User: The target is a fimbrial protein from Enterobacter, possibly just one domain of it: MLTVTFSGTADSQNPELFAIEAVTDSASGLAMGIYDSNGQRIAPGETSSGVMLKPGQTSVELDFFARYVTVMDSVRVGNANVVVTFMVNYS
The starting binder is an antibody Fv: VH: QVQLVQSGAEVKKPGSSVKVSCKASGYTFTYNFMHWVRQAPGQGLEWIGYIDPLDGYTEYNQKFKDKATITADESTNTAYMELSSLRSEDTAVYYCARNPKNSGYWGQGTLVTVSS VL: DIQMTQSPSTLSASVGDRVTITCSASSSVNTLHWYQQKPGKAPKLLIYTDSNLASGVPARFSGSGSGTEFTLTISSLQPDDFATYYCHQSYNKPWTFGQGTKVEVK

In silico complex, binder last:
Amino acid sequence: MLTVTFSGTADSQNPELFAIEAVTDSASGLAMGIYDSNGQRIAPGETSSGVMLKPGQTSVELDFFARYVTVMDSVRVGNANVVVTFMVNYS
Amino acid sequence: QVQLVQSGAEVKKPGSSVKVSCKASGYTFTYNFMHWVRQAPGQGLEWIGYIDPLDGYTEYNQKFKDKATITADESTNTAYMELSSLRSEDTAVYYCARNPKNSGYWGQGTLVTVSS
Amino acid sequence: DIQMTQSPSTLSASVGDRVTITCSASSSVNTLHWYQQKPGKAPKLLIYTDSNLASGVPARFSGSGSGTEFTLTISSLQPDDFATYYCHQSYNKPWTFGQGTKVEVK
Repeated sequence: MLTVTFSGTADSQNPELFAIEAVTDSASGLAMGIYDSNGQRIAPGETSSGVMLKPGQTSVELDFFARYVTVMDSVRVGNANVVVTFMVNYS
Repeated sequence: QVQLVQSGAEVKKPGSSVKVSCKASGYTFTYNFMHWVRQAPGQGLEWIGYIDPLDGYTEYNQKFKDKATITADESTNTAYMELSSLRSEDTAVYYCARNPKNSGYWGQGTLVTVSS
Repeated sequence: DIQMTQSPSTLSASVGDRVTITCSASSSVNTLHWYQQKPGKAPKLLIYTDSNLASGVPARFSGSGSGTEFTLTISSLQPDDFATYYCHQSYNKPWTFGQGTKVEVK
């Protein structure tokens, strides 16, 4: 069973989202959501649904996507870098 | 228990519109996209689009982008799909579905019939 | 759009039979699911992400395949298994379904 645990700084407005790095000229009013291929959101510190390796399989592709989510009524443009660490779990 | 309960069947005339509701319970509404899927009589399934209830972001199958408008109200845990400029070929059962992966929760379906 | 083509369209079988349904994608997909649907009911998830059995689904159901070719197998058909089966890819938008395979009593 393969799973992925995502870690990073939670957003102050919505702790289920990943915060944008606080640097000079950072964007505001946005945070990052991470989702599995079916659109289930994975919060900071949460682990994805599992995938079983098939007999004879030597590689697997695990697909996730990210989108910027509005967390305030207004958005200020700027740098929107997000650092997310992930750990692949094998059991 | 996760439940998706849809509004009742509708009979509409061509050219009108209809708004189907899907009330969610038993989970945190903003944790998943809400999908809409249709099934015409005797036909297979077609994906219409989804909404992220967290901020109202939507994506649509190109086939339906001028037909369907998907919205959500986080305060009532309810997703909506409005179909505009109805034609007879829009007659179908319309389903809301939460995250089909793992457990796959679907509403009971809403029959929309478009006839003169 | 990725086209999903199921074979056969209709299958006649008896209780106890081994049933095999195939699904071909027009290009490679990583996330393929299988659904069962009975008349008047919403689809029910059987297999997610190629080969993972959904919660509460009997072990006689199995999924296999990768890339463009996928198979749903029912090892010993039961009376409850007479239904229509759909494959579904959620890898590339728009997400698409196969046209369905009806499994009916022989």
Where do they meet?

Advisor: The site combines target strand residues, including Y35, F65 and R67 to T70, with loops, including S37 to R41. The heavy CDRs sit around Y35, R41 and R67, while the light chain reaches toward K54, E61 and D63. All structures and binding effects here are computed, not measured. Numbering is sequential along each chain, and antibody residues are marked heavy or light.

User: The first step is heavy K101G in CDR-H3, where the lysine only grazes target D36, N38 and S49. Does predicted affinity rise or fall?

Advisor: It rises, making this the current lead. Glycine just brushes target N38, and light T49 loses contact with target V51. With no contact gained, the benefit may come from removing a flexible, charged side chain that contributes little.

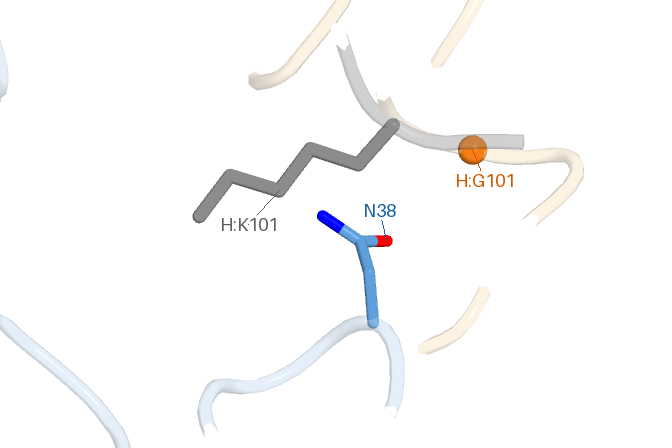
Heavy K101G near target N38, the old binder laid onto the new pose, with the old side chain gray, the new orange and target residues blue. These views use one predicted model apiece and draw its polar contacts as dashes; the description keeps to bonds found in a majority of the models.

User: Light T31 in CDR-L1 skims target S37. Is T31R modelled as tighter or looser than the current lead?

Advisor: Neither, so the lead stays. Arginine rests against target S37 and forms a salt bridge with D63, but light S90 loses its hydrogen bond to target N38. The changes may offset each other.

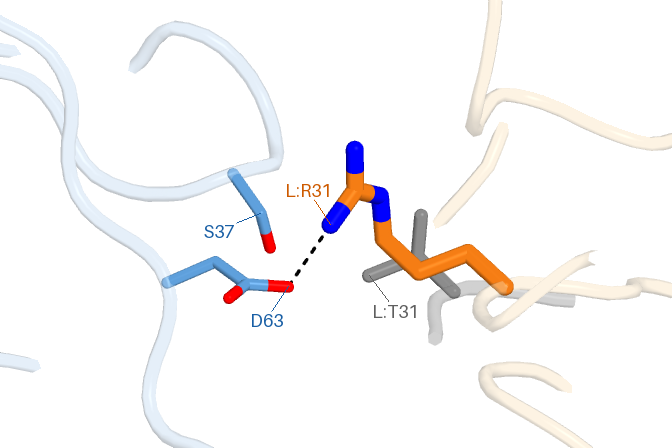
Light T31R with target S37 and D63.

User: Heavy D55 in CDR-H2 forms a salt bridge with target R67, lies against V69 and hydrogen-bonds to the T70 backbone. Would D55R be preferred?

Advisor: No, the lead is predicted to bind far better. The variant has no reliable pose, so its contacts are unknown. Replacing the acid with a positive charge probably turns attraction to target R67 into repulsion.

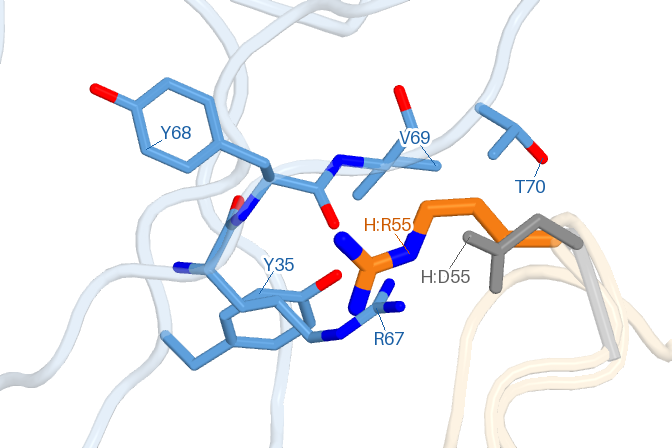
Heavy D55R laid onto the earlier design's pose, with target Y35 and R67 to T70.

User: Does heavy D55F, replacing that same partner of target R67, V69 and T70, gain or lose affinity?

Advisor: It loses a great deal of predicted affinity, again without a trustworthy pose. Phenylalanine is neutral, so repulsion cannot explain both results. Both mutations add bulk and remove the carboxylate, suggesting that a small acid matters here.

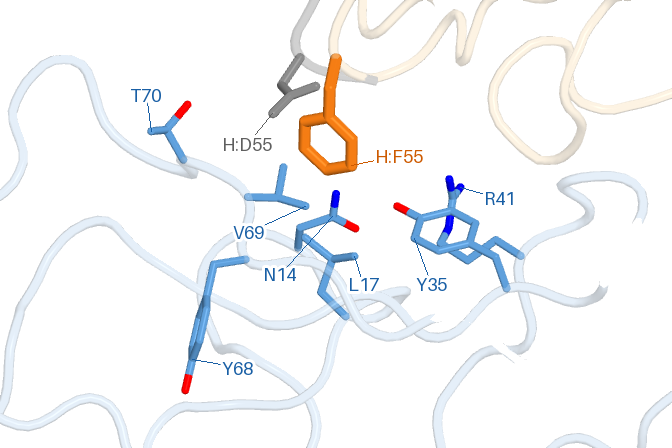
Heavy D55F with nearby target residues, including Y35, R41, V69 and T70.

User: Light N30 in CDR-L1 hydrogen-bonds to target E61 and D63 and leans on E61. Is N30T tighter or looser?

Advisor: Predicted affinity roughly matches the lead, which stays. Threonine keeps the contact with target E61 and the bond to D63, though not the bond to E61. Another small polar residue apparently suffices.

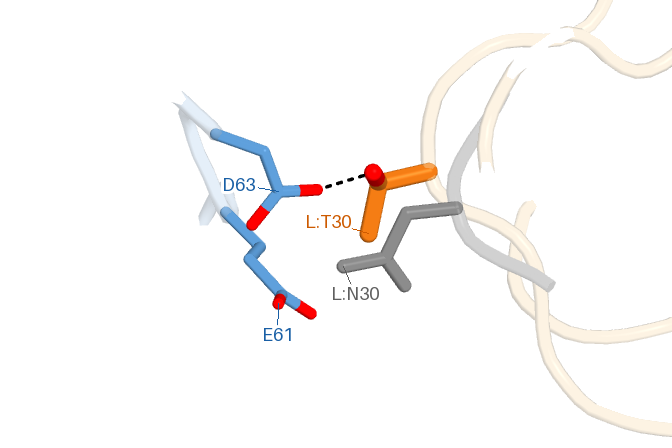
Light N30T with target E61 and D63.

User: Back in CDR-H3, heavy G101 hardly reaches target N38. Would G101F be favored over the lead?

Advisor: Yes, it is predicted to bind better and becomes the current lead. The ring lies against target S37 and N38, and its backbone hydrogen-bonds to N38. Heavy N99 gains a bond to target Q40, while light S90 loses its bond to N38. So the original lysine's drawback is probably its charge or flexibility, since a large neutral ring fits.

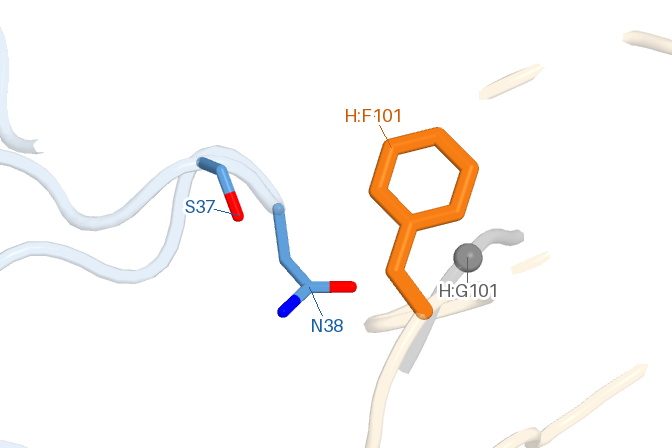
Heavy G101F with target S37 and N38.

User: Heavy F33 in CDR-H1 nestles against target Y35, G39 and F65, with a backbone-to-backbone hydrogen bond to G39. Does F33V gain or lose affinity?

Advisor: It loses heavily in the prediction. Valine keeps both interactions with target G39 but reaches neither Y35 nor F65. New contacts from heavy D52 to target R67 and heavy N102 to target N38 do not compensate. Valine seems too short to fill this aromatic patch.

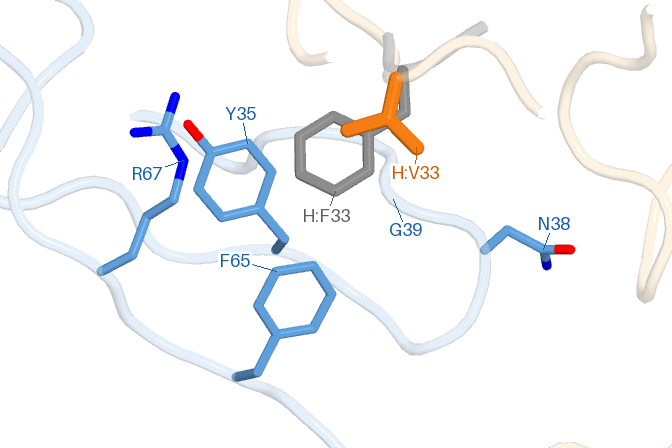
Heavy F33V with target Y35, N38, G39, F65 and R67.

User: Light Y48, a framework residue, grazes target G50. Is Y48W tighter or looser?

Advisor: Looser, as modelled. Tryptophan reaches target V51, but light N30 no longer leans on target E61. The larger ring may shift the light chain enough to cancel the value of its new contact.

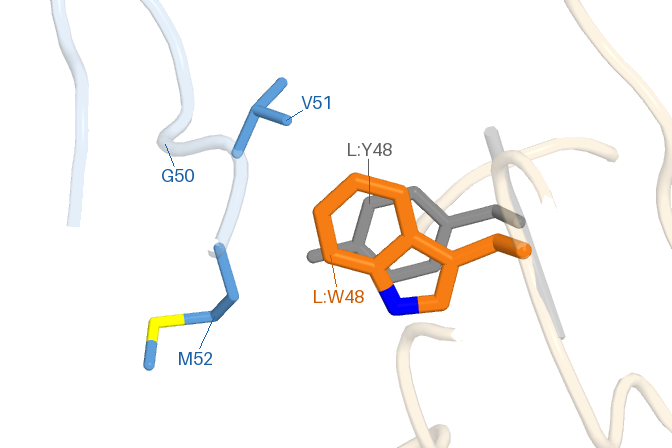
Light Y48W with target G50, V51 and M52.

User: Heavy N32 in CDR-H1 rests against target Q40. Would N32F be preferred?

Advisor: No, the prediction strongly favors the lead. Phenylalanine also rests against target Q40, so the contacts do not explain the drop. A large nonpolar ring may fit poorly beside that polar side chain.

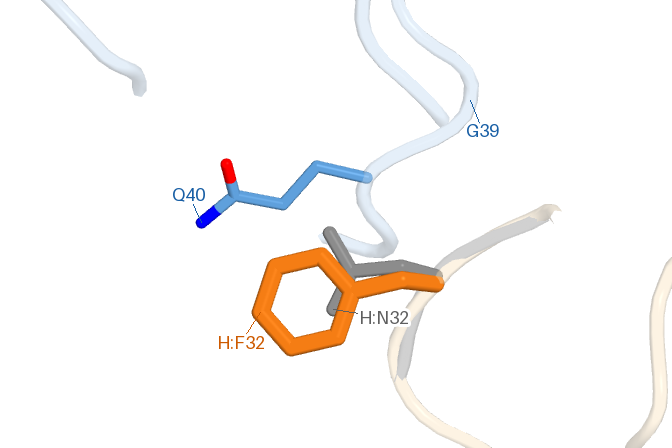
Heavy N32F with target G39 and Q40.

User: Heavy P100 in CDR-H3 makes only glancing contact with target N38. Does affinity rise or fall with P100E?

Advisor: Predicted affinity falls sharply. Glutamate merely skims target Q40. Heavy N32 and N99 lose their interactions with Q40, and heavy F101 leaves target S37, although light N30 gains a bond to the target E61 backbone. Proline's rigidity probably shapes the loop so that its neighbors can engage.

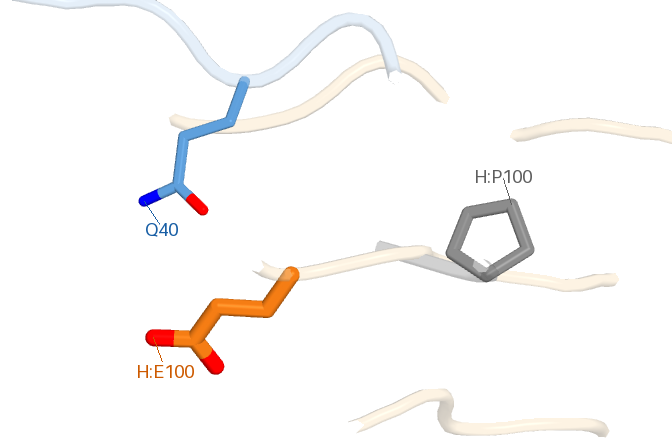
Heavy P100E near target Q40, with the old binder laid onto the new pose.

User: Heavy L54 in CDR-H2 sits against target L17, R41 and V69. Is L54Y tighter or looser?

Advisor: Much looser in the model. Tyrosine touches target V69 and N14 and hydrogen-bonds to N14, but gives up L17 and R41. Heavy D52 gains a salt bridge to target R41 and closer contact with R67. Leucine's compact, branched shape likely suits this largely hydrophobic spot in a way those additions cannot replace.

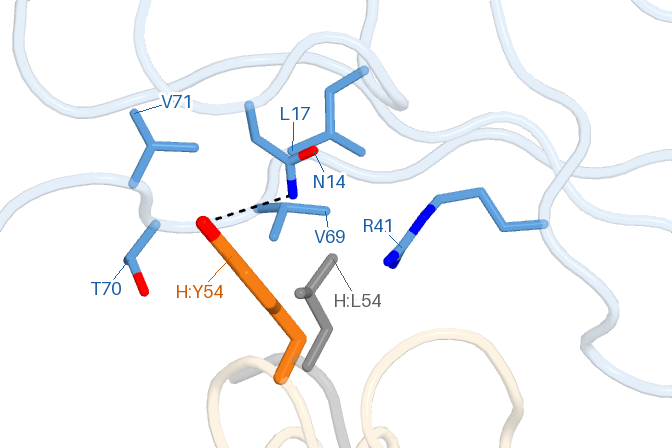
Heavy L54Y with nearby target residues, including N14, L17, R41 and V69.

User: Heavy N99 in CDR-H3 lies against target N38 and hydrogen-bonds to Q40. Would N99Y be favored?

Advisor: No, the lead is expected to bind far better. Tyrosine keeps the contact with target N38 but loses the Q40 bond. Heavy N32 also leaves Q40, and heavy F101 loses its S37 contact and N38 bond, while light Y91 gains contact with target D63. The ring probably crowds a closely fitted polar network.

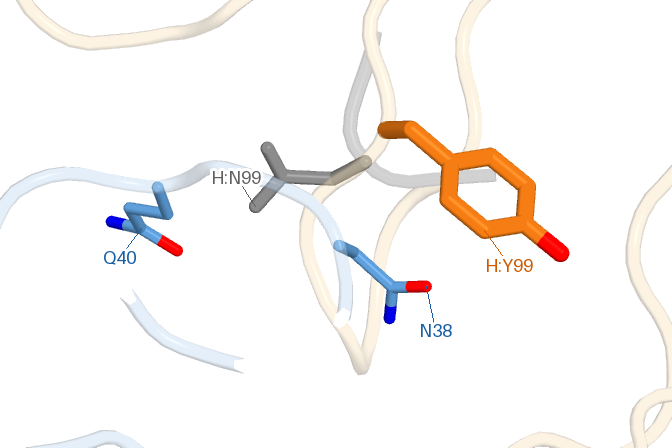
Heavy N99Y with target N38 and Q40.

User: Light S51 in CDR-L2 touches target K54. Does S51K gain or lose affinity?

Advisor: It suffers a large predicted loss. The lysine still touches target K54 and adds a backbone hydrogen bond to it, but light N52 loses its bond to the target M52 backbone. Placing two positive charges together is a plausible cause.

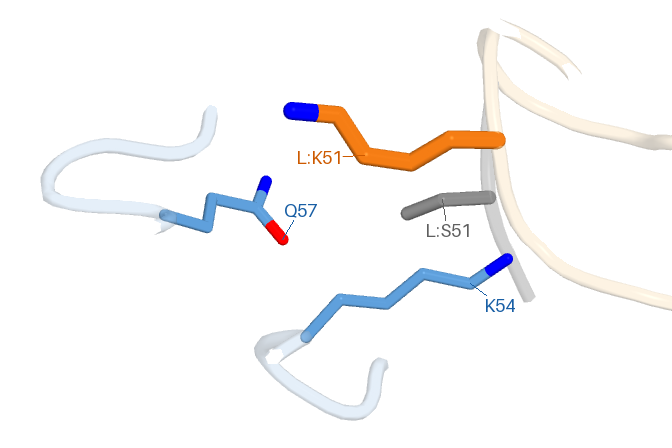
Light S51K with target K54 and Q57.

User: Heavy Y31 in CDR-H1 leans on target E16 and hydrogen-bonds to it, and its backbone bonds to that of target R41. Is Y31K tighter or looser?

Advisor: Tighter by prediction, and it becomes the current lead. Lysine forms salt bridges with target E16 and E46. It keeps the backbone pairing with R41, lies against that residue and adds another bond to its backbone. The two acids apparently outweigh the nearby positive charge of R41.

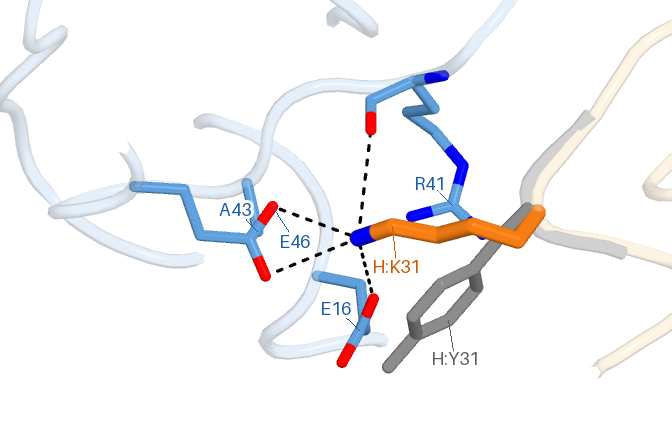
Heavy Y31K with target E16, R41, A43 and E46.

User: Heavy N102 in CDR-H3 brushes target N38 and S49. Would N102H be preferred?

Advisor: No, neither is predicted to bind clearly better, so the lead stays. Histidine settles against target S49 without adding a hydrogen bond, which suggests a peripheral contact of little value.

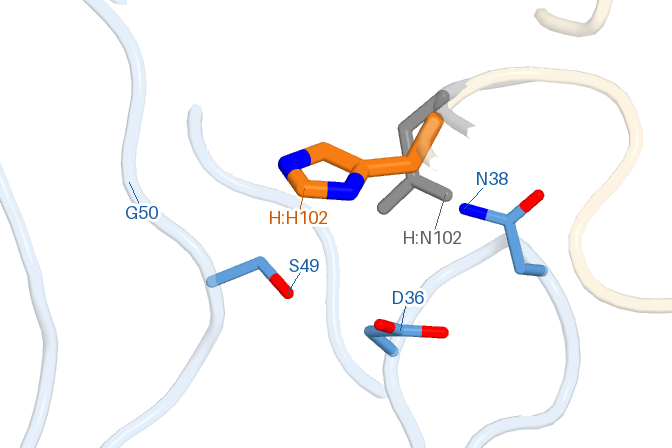
Heavy N102H with target D36, N38, S49 and G50.

User: Heavy N32 still rests against target Q40. Does N32S gain or lose affinity?

Advisor: Predicted affinity is about unchanged, and the lead stays. Serine hydrogen-bonds to target Q40, and heavy R98 gains a bond to it too. Taken with N32F, this suggests that being small and polar matters more here than the exact contact.

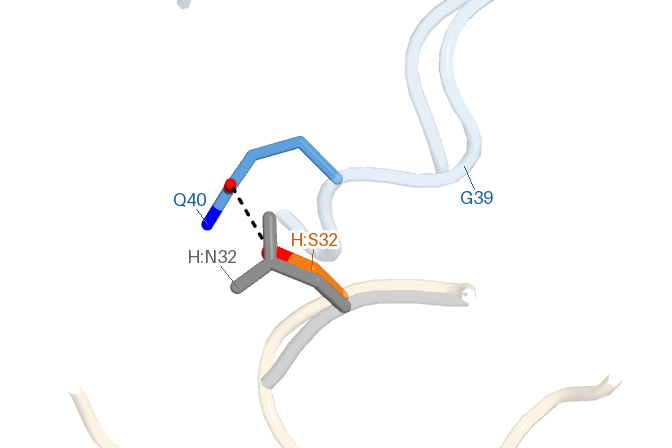
Heavy N32S with target G39 and Q40.

User: Which design comes out best overall?

Advisor: The one carrying heavy Y31K/K101F, with position 101 reached by way of glycine. It has a confidently modelled interface and is predicted to bind far better than the start: VH: QVQLVQSGAEVKKPGSSVKVSCKASGYTFTKNFMHWVRQAPGQGLEWIGYIDPLDGYTEYNQKFKDKATITADESTNTAYMELSSLRSEDTAVYYCARNPFNSGYWGQGTLVTVSS VL: DIQMTQSPSTLSASVGDRVTITCSASSSVNTLHWYQQKPGKAPKLLIYTDSNLASGVPARFSGSGSGTEFTLTISSLQPDDFATYYCHQSYNKPWTFGQGTKVEVK

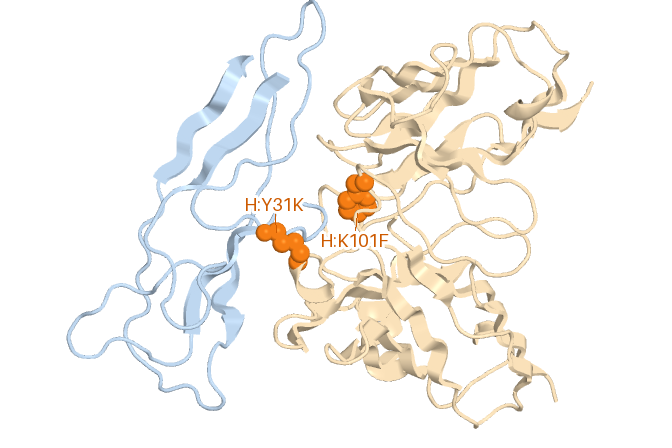
The final complex, with the target pale blue, the binder pale orange and side chains that differ from the start as orange spheres.

User: What does this target want from a binder?

Advisor: The predictions favor an interface carried mainly by the heavy chain. In CDR-H1, they favor a positive residue at 31 for target E16 and E46, a small polar one at 32 beside Q40, and an aromatic ring at 33 against Y35 and F65. In CDR-H2, they favor leucine at 54 against target L17, R41 and V69, and aspartate at 55 for R67. Heavy D52 also pairs with R67, though it is never mutated here. In CDR-H3, asparagine at 99, proline at 100 and phenylalanine at 101 suit the target loop from S37 to Q40.

Light 30, light 31 and heavy 102 tolerate the mutations tried, without clear benefit. The predictions disfavor positive charges facing target R67 or K54, larger rings at heavy 32, 54, 55 and 99 or light 48, shrinking heavy F33 and replacing heavy P100 with an acid. They favor new contacts that leave the core of the interface intact.